An alanine that follows a proline on a surface loop, touched by both antibody chains, marks the site on this DUF2285 domain-containing protein from Sphingomonadaceae. The binder is an antibody Fv.

Target: MRTKLLHQAPTGSVVSYDRSHLSLYAALLDAEKAGLDWTDAARTLMGINPAAVGAEECWTSHLERARWIVRDGLGNAILAFGQRE

Starting Fv: VH: EVQLQESGPSLVKPSQTLSLTCSVTGDLIKKRLWSWIRKFPGNKLEYMGYISSSGRTYYHPSLKSRISITRDTSKNQHYLQLSSVTTEDTATYYCANTDKGYWGEGTLVTVSA VL: DIVLTQSPATLSVTPGDSVSLSCRASQSVKDWLHWYQQKSHESPRLLIKYATESMSGIPSRFSGSGSGTDFTLSINSVETEDFGMYFCQQGKDLPFTFGGGTKLEIK

In silico complex, binder last:
Amino acid sequence: MRTKLLHQAPTGSVVSYDRSHLSLYAALLDAEKAGLDWTDAARTLMGINPAAVGAEECWTSHLERARWIVRDGLGNAILAFGQRE
Amino acid sequence: EVQLQESGPSLVKPSQTLSLTCSVTGDLIKKRLWSWIRKFPGNKLEYMGYISSSGRTYYHPSLKSRISITRDTSKNQHYLQLSSVTTEDTATYYCANTDKGYWGEGTLVTVSA
Amino acid sequence: DIVLTQSPATLSVTPGDSVSLSCRASQSVKDWLHWYQQKSHESPRLLIKYATESMSGIPSRFSGSGSGTDFTLSINSVETEDFGMYFCQQGKDLPFTFGGGTKLEIK
Repeated sequence: MRTKLLHQAPTGSVVSYDRSHLSLYAALLDAEKAGLDWTDAARTLMGINPAAVGAEECWTSHLERARWIVRDGLGNAILAFGQRE
Repeated sequence: EVQLQESGPSLVKPSQTLSLTCSVTGDLIKKRLWSWIRKFPGNKLEYMGYISSSGRTYYHPSLKSRISITRDTSKNQHYLQLSSVTTEDTATYYCANTDKGYWGEGTLVTVSA
Repeated sequence: DIVLTQSPATLSVTPGDSVSLSCRASQSVKDWLHWYQQKSHESPRLLIKYATESMSGIPSRFSGSGSGTDFTLSINSVETEDFGMYFCQQGKDLPFTFGGGTKLEIK
């Protein structure tokens, strides 16, 4: 089930939130590689106002979660999402 | 430690342009989004607008014809200009990054003939 | 614009009292409601973000509750350093808006 964007991404083991936000994580990693400014990424990819309280933290935590899934959670992510790097 | 300091004239005559500078130390302004907020007599707060890390701006609709927010990343400064001021623009002006809880000390600007 | 209405305008209390400050939004702001404290001659200080999340270093006697349109800031056992102005702010829609404030003052 697609759910609302959390103000901070989860930590620890892969959870259902991660499984429902795989495409967001992929988009954030692509935006990072392309050098997209975080305020533009937050607005266009995450649908949040970059001026809002907590907006940068929301963006940072989700990007860090995406990185972690690719680097450290790859085995669980492969099984859970059916995709590989 | 991140510090923000507003500076500029404390008295402005009606119809003139109010110009303020926000100087930031302890962080690079190009990496973050920075806002201007003012507090009127009677404790009413108004969000005026922002300049983003990519240089894009947002302005409160009621101010859009009179406001300009700019920056100089080499000086690590942001600027507020508000044209055609009236006595109703008398307020304490703050620069801020509300996400991190960074607020300047505020500067009182009085608009008086 | 989303209007935030704070009540009461003033709370006069003795240190040790517990109080609740109300903020009501003219339309749902979900949990994009934040609480600030501003003491005399100081900048606003963010206390609570997203209705319920305390900022680092905020005393545990402060707590926030609510969602949608009705929000409460609670101060359990007010201390002398708590006197000052309290504002709510919505961050859901631009322009972001603030409530009119509640003044917490010593009785």

Nothing here is measured in a lab: structures and outcomes alike are computed predictions. Numbering is sequential along each chain, and residues without a heavy-chain or light-chain label are the target's. That alanine, Ala51, lies in the loop from Ile48 to Gly54, flanked by helices bearing Asp40 and Arg43 on one side and Glu56 and Glu57 on the other. The starting Fv is the first lead.

Mutating heavy-chain tyrosine 50 to glycine, light-chain aspartate 31 to threonine and light-chain tyrosine 50 to glutamate seems to diminish predicted affinity sharply. No reliable pose emerges. The tyrosines previously rest against Ala51 and His7, so losing both rings may remove too much support.

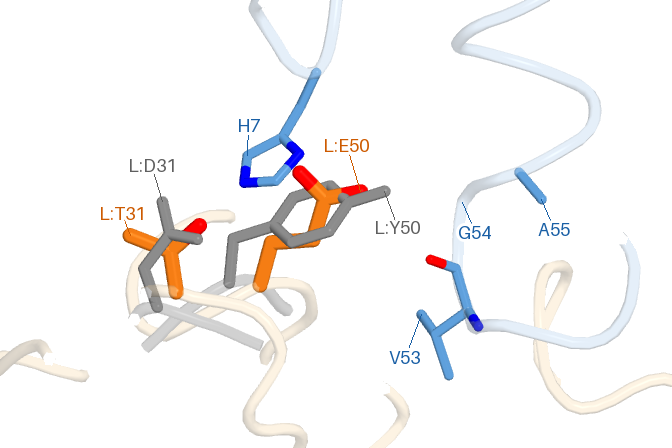
Light-chain Tyr50 to Glu and Asp31 to Thr, overlaid on the earlier pose near His7 and Val53, with old side chains gray, new ones orange and target residues blue. In every panel, a dashed line is a polar contact in that particular model; a bond that most other predictions lack is treated as absent in the text.

What heavy-chain aspartate 99 to serine and light-chain aspartate 31 to serine do to predicted binding is improve it greatly. In CDR-H3, the aspartate crowds the like-charged Glu56, whereas serine hydrogen-bonds to the Gly54 and Glu56 backbone without that repulsion, a likely benefit. The light-chain serine keeps the bond to His7. This mutant becomes the current lead.

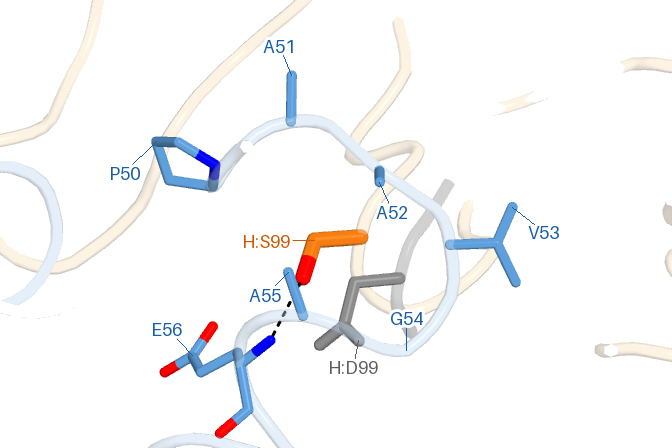
Heavy-chain Asp99 to Ser beside Gly54, Ala55 and Glu56.

With heavy-chain serine 99 to threonine, light-chain serine 31 to aspartate and light-chain leucine 33 to phenylalanine, the Fv is expected to bind worse. Threonine touches Ala51 but loses the Glu56 backbone bond. The aspartate adds a salt bridge to Lys4, apparently insufficient compensation, and the phenylalanine makes no lasting contact.

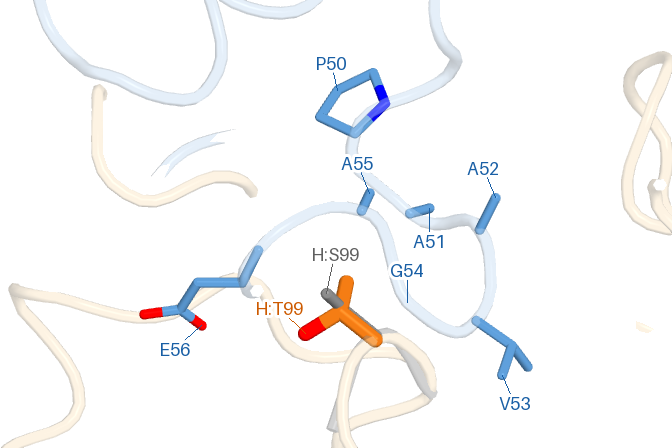
Heavy-chain Ser99 to Thr beside Ala51, Gly54 and Glu56.

Predicted binding, given heavy-chain isoleucine 29 to valine and threonine 98 to glycine, stays about level. The first position is off the interface. Glycine gives up a hydrogen bond to the Ala51 backbone, which therefore looks dispensable. The current lead stands.

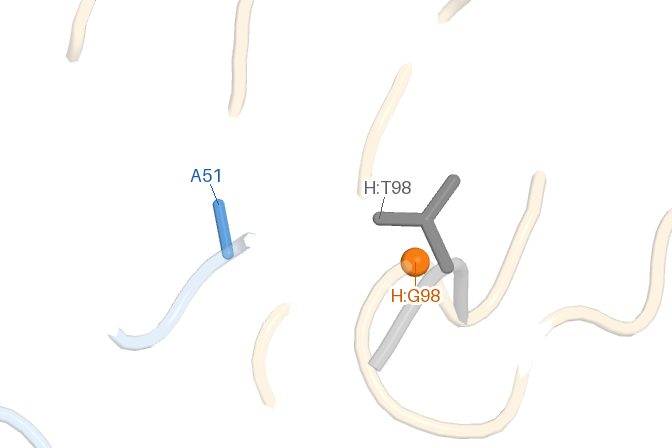
Heavy-chain Thr98 to Gly beside Ala51.

Should heavy-chain tyrosine 50 to phenylalanine, threonine 98 to serine and serine 99 to phenylalanine be combined with light-chain serine 31 to histidine, modelled recognition deteriorates badly. Hydrogen bonds to Ala51, Gly54, Glu56 and His7 give way to simple packing. A phenyl ring against Glu56 and Glu57 probably suits that acidic patch poorly.

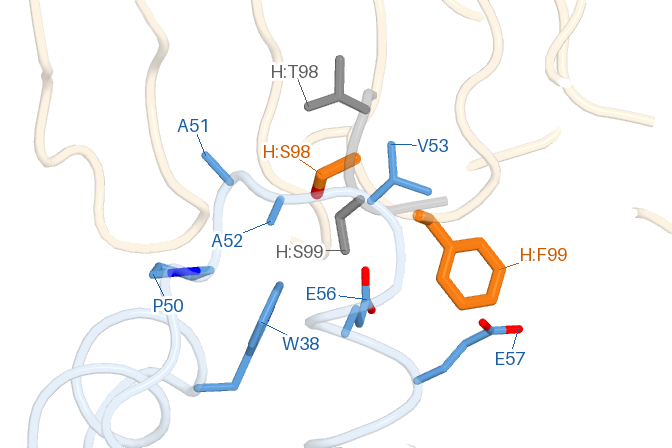
Heavy-chain Ser99 to Phe and Thr98 to Ser near Ala51, Glu56 and Glu57.

Computed binding by the mutant with heavy-chain threonine 98 to glycine, light-chain tyrosine 50 to serine and light-chain phenylalanine 96 to leucine surpasses that of the current lead. The CDR-L2 serine trades tyrosine's contacts with Val53 and Gly54 for a hydrogen bond to His7, and leucine retains only Ala51. Light-chain Trp32 now also reaches Gly54 and Ala55, suggesting that smaller neighbours let the loop settle against it. All three mutations carry forward.

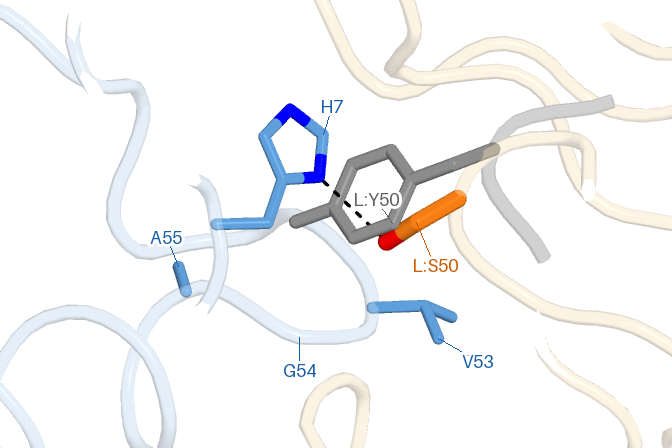
Light-chain Tyr50 to Ser beside His7, Val53 and Gly54.

Mutating light-chain tryptophan 32 to threonine and leucine 94 to serine appears to cut predicted affinity steeply. The CDR-L1 indole spans His7, Ile48, Ala52, Gly54 and Ala55, while threonine holds none of them. Serine's new hydrogen bond to Asn49 seems a poor exchange for that broad surface.

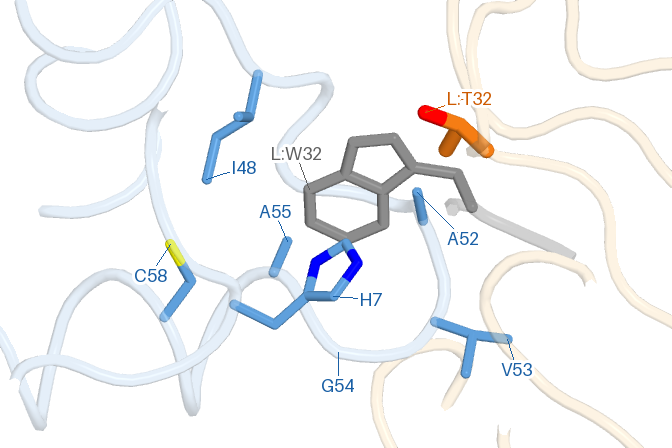
Light-chain Trp32 to Thr near His7, Ile48, Ala52 and Ala55.

The expected effect of heavy-chain leucine 33 to tyrosine and serine 99 to threonine, with light-chain aspartate 93 to serine and leucine 96 to histidine, is much weaker binding. Tyrosine keeps leucine's partners and histidine gains a bond to Asn49, but threonine again loses the Glu56 backbone bond. Heavy-chain Lys31 also releases Trp38, hinting that the added bulk displaces CDR-H1.

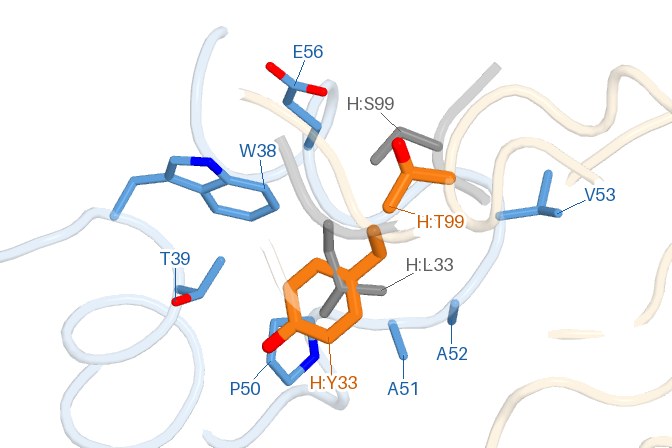
Heavy-chain Ser99 to Thr and Leu33 to Tyr near Thr39, Ala51 and Glu56.

Carrying heavy-chain tyrosine 50 to arginine and glycine 98 to glutamate, plus light-chain aspartate 93 to threonine and leucine 94 to asparagine, the Fv plausibly binds far worse in the prediction. Its placement is uncertain. Both heavy-chain positions border Ala51 in the current lead, where burying charges would be costly.

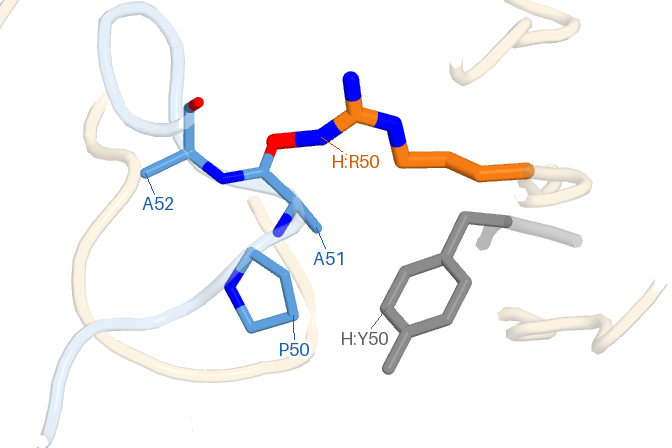
Heavy-chain Tyr50 to Arg near Pro50, Ala51 and Ala52.

Modelled binding, given heavy-chain arginine 32 to asparagine, serine 53 to aspartate and serine 54 to lysine, drops sharply. The salt bridge to Glu56 disappears, and aspartate replaces a hydrogen bond to Asp37 with a like charge. Lysine reaches the Gly35 backbone, but the overall charge match looks poorer.

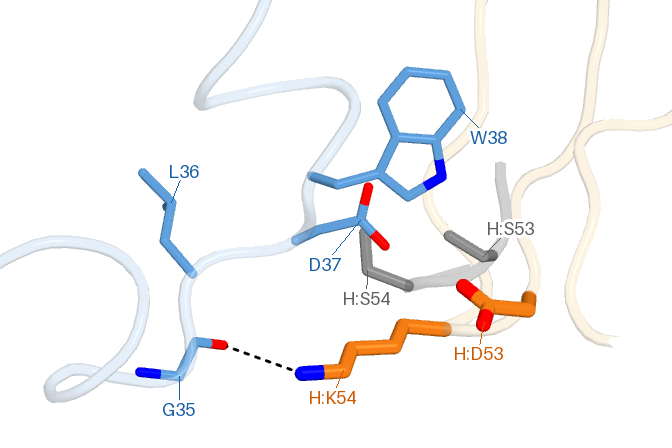
Heavy-chain Ser54 to Lys and Ser53 to Asp near Gly35 and Asp37, with the old binder overlaid on the new pose.

If heavy-chain lysine 100 to tyrosine and light-chain serine 50 to threonine are made, predicted recognition suffers greatly. Unlike lysine, tyrosine engages Ala51 and Val53, but heavy-chain Ser99 loses its bond to Gly54, and threonine only leans on His7 without bonding. The ring may be wedging the loop out of position.

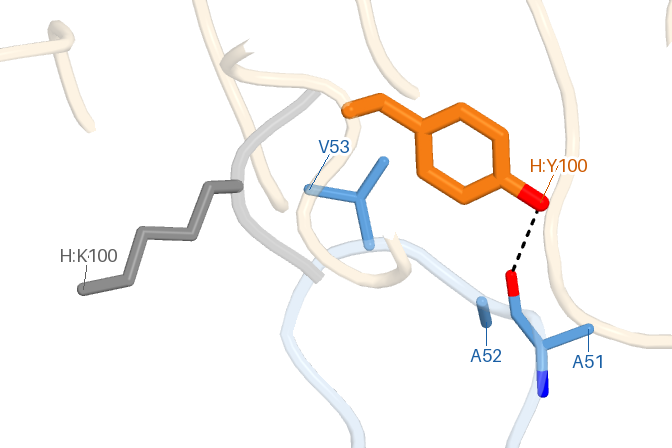
Heavy-chain Lys100 to Tyr near Ala51 and Val53, with the old binder overlaid on the new pose.

Computed binding with heavy-chain serine 52 to leucine and light-chain leucine 96 to isoleucine trails the current lead by a wide margin. The positions still touch Thr39 and Ala51, respectively, and the contacts do not explain the loss.

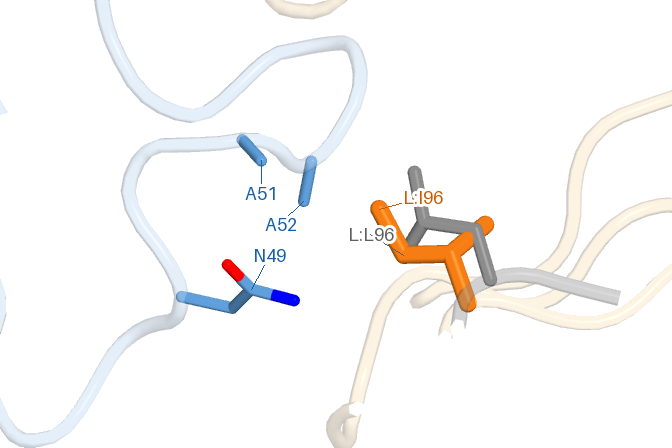
Light-chain Leu96 to Ile beside Asn49, Ala51 and Ala52.

Mutating heavy-chain leucine 33 to tyrosine, with light-chain glutamate 53 to glutamine, glycine 91 to histidine and leucine 94 to tyrosine, seems to weaken predicted affinity severely. The complex cannot be modelled with confidence. Three new rings at positions bordering Asn49 to Ala52 could overfill the space around that loop.

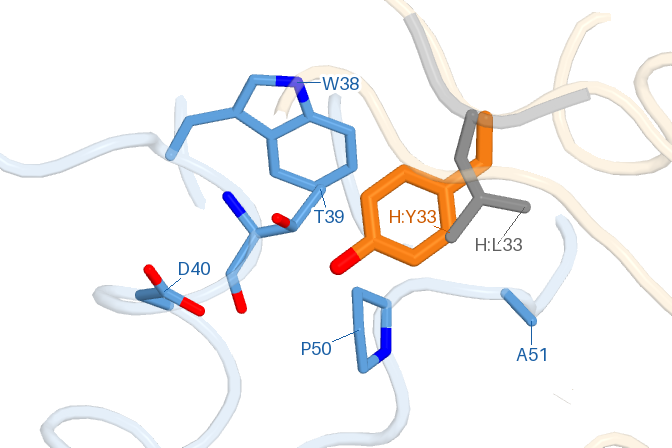
Heavy-chain Leu33 to Tyr, overlaid on the earlier pose near Thr39, Pro50 and Ala51.

What heavy-chain leucine 33 to asparagine, heavy-chain glycine 98 to leucine and light-chain histidine 34 to tyrosine do to expected binding is reduce it heavily. No dependable arrangement results. Asparagine would put a polar group against Pro50 and Ala51, while the other two add bulk near Val53.

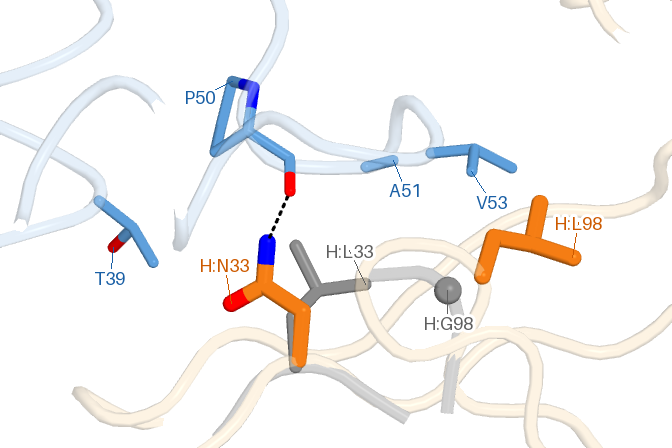
Heavy-chain Leu33 to Asn and Gly98 to Leu near Pro50, Ala51 and Val53.

With heavy-chain arginine 56 to lysine and glycine 98 to leucine, alongside light-chain leucine 94 to lysine and leucine 96 to lysine, the Fv is predicted to bind much worse. Again the pose is unresolved. The arginine's salt bridge to Asp40 may be disturbed, and the CDR-L3 lysines bring charge where leucines meet Asn49 and Ala51.

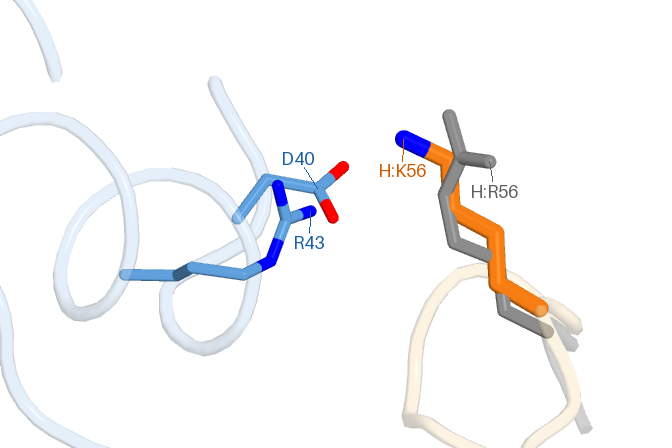
Heavy-chain Arg56 to Lys near Asp40 and Arg43.

Computed binding, given heavy-chain glycine 98 to valine, light-chain lysine 49 to tyrosine and light-chain leucine 96 to tyrosine, falls steeply. No trustworthy pose remains. Tyrosine cannot reproduce the framework lysine's salt bridge to Glu57, and the other mutations may crowd Ala51.

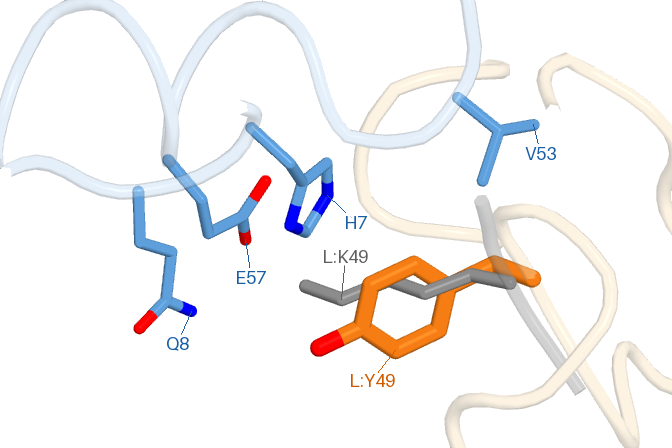
Light-chain Lys49 to Tyr near Val53 and Glu57.

Should heavy-chain arginine 32 to tyrosine, heavy-chain serine 99 to arginine and light-chain leucine 94 to arginine be made, modelled recognition declines drastically. The Glu56 salt bridge and serine's backbone bonds vanish, and the new heavy-chain arginine merely grazes the glutamates. The light-chain arginine approaches Arg43, probably adding repulsion.

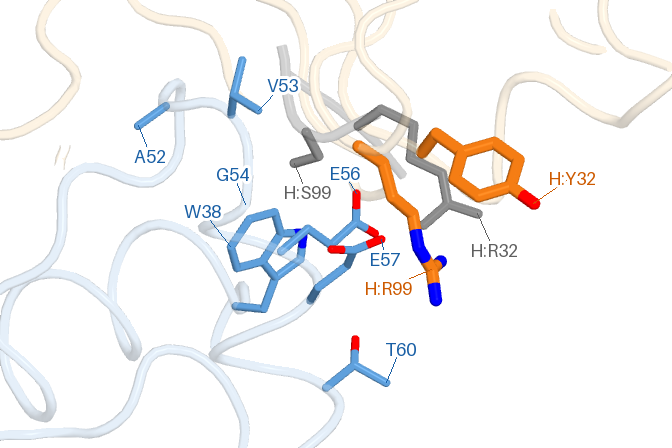
Heavy-chain Ser99 to Arg and Arg32 to Tyr near Gly54, Glu56 and Glu57.

Predicted binding with heavy-chain tyrosine 58 to asparagine and light-chain histidine 34 to valine, glutamate 53 to threonine and leucine 94 to glutamate exceeds that of the current lead. The new glutamate keeps the Asn49 contact and forms a salt bridge with Arg43, which also gains a hydrogen bond from heavy-chain Tyr50. Threonine removes a like charge near Glu57, valine still touches Val53, and asparagine stays off the interface. Better charge pairing is a plausible cause, though no mutation is isolated. All four are kept.

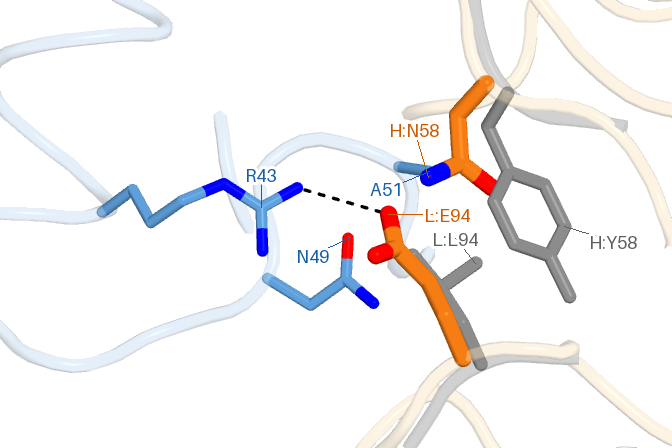
Light-chain Leu94 to Glu and heavy-chain Tyr58 to Asn near Arg43, Asn49 and Ala51.

This mutant is the best overall, with a confidently modelled interface and far better predicted binding than the start.

Final Fv: VH: EVQLQESGPSLVKPSQTLSLTCSVTGDLIKKRLWSWIRKFPGNKLEYMGYISSSGRTNYHPSLKSRISITRDTSKNQHYLQLSSVTTEDTATYYCANGSKGYWGEGTLVTVSA VL: DIVLTQSPATLSVTPGDSVSLSCRASQSVKSWLVWYQQKSHESPRLLIKSATTSMSGIPSRFSGSGSGTDFTLSINSVETEDFGMYFCQQGKDEPLTFGGGTKLEIK

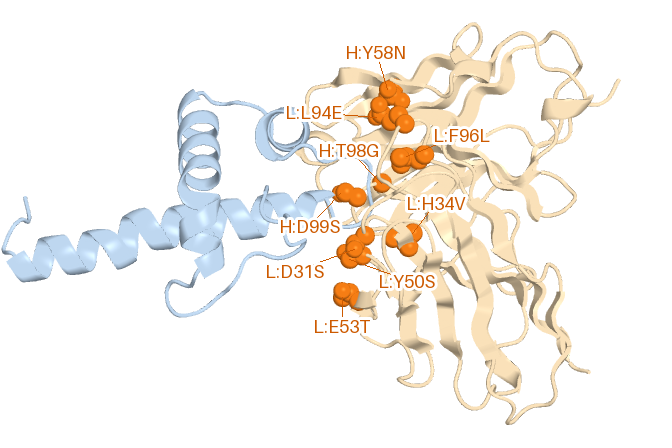
The final complex, target pale blue and binder pale orange, with side chains that differ from the start as orange spheres.

The predictions favor a close, uncharged fit around Pro50 to Gly54, supplied by heavy-chain Leu33 and Tyr50 and light-chain Trp32, Val34 and Leu96. They favor small polar side chains for hydrogen bonding: heavy-chain Ser99 at Gly54 and Glu56, heavy-chain Ser53 at Asp37, and light-chain Ser50 at His7. At the rim they favor opposite charges, pairing heavy-chain Arg32 with Glu56, heavy-chain Arg56 with Asp40, light-chain Lys49 with Glu57, and light-chain Glu94 with Arg43.

They disfavor acids beside Asp37, Glu56 or Glu57, a base beside Arg43, loss of the tryptophan, and added bulk or charge around Ala51, particularly at heavy-chain position 98, where glycine or threonine serves. Every mutant combines several mutations, so each preference remains an inference.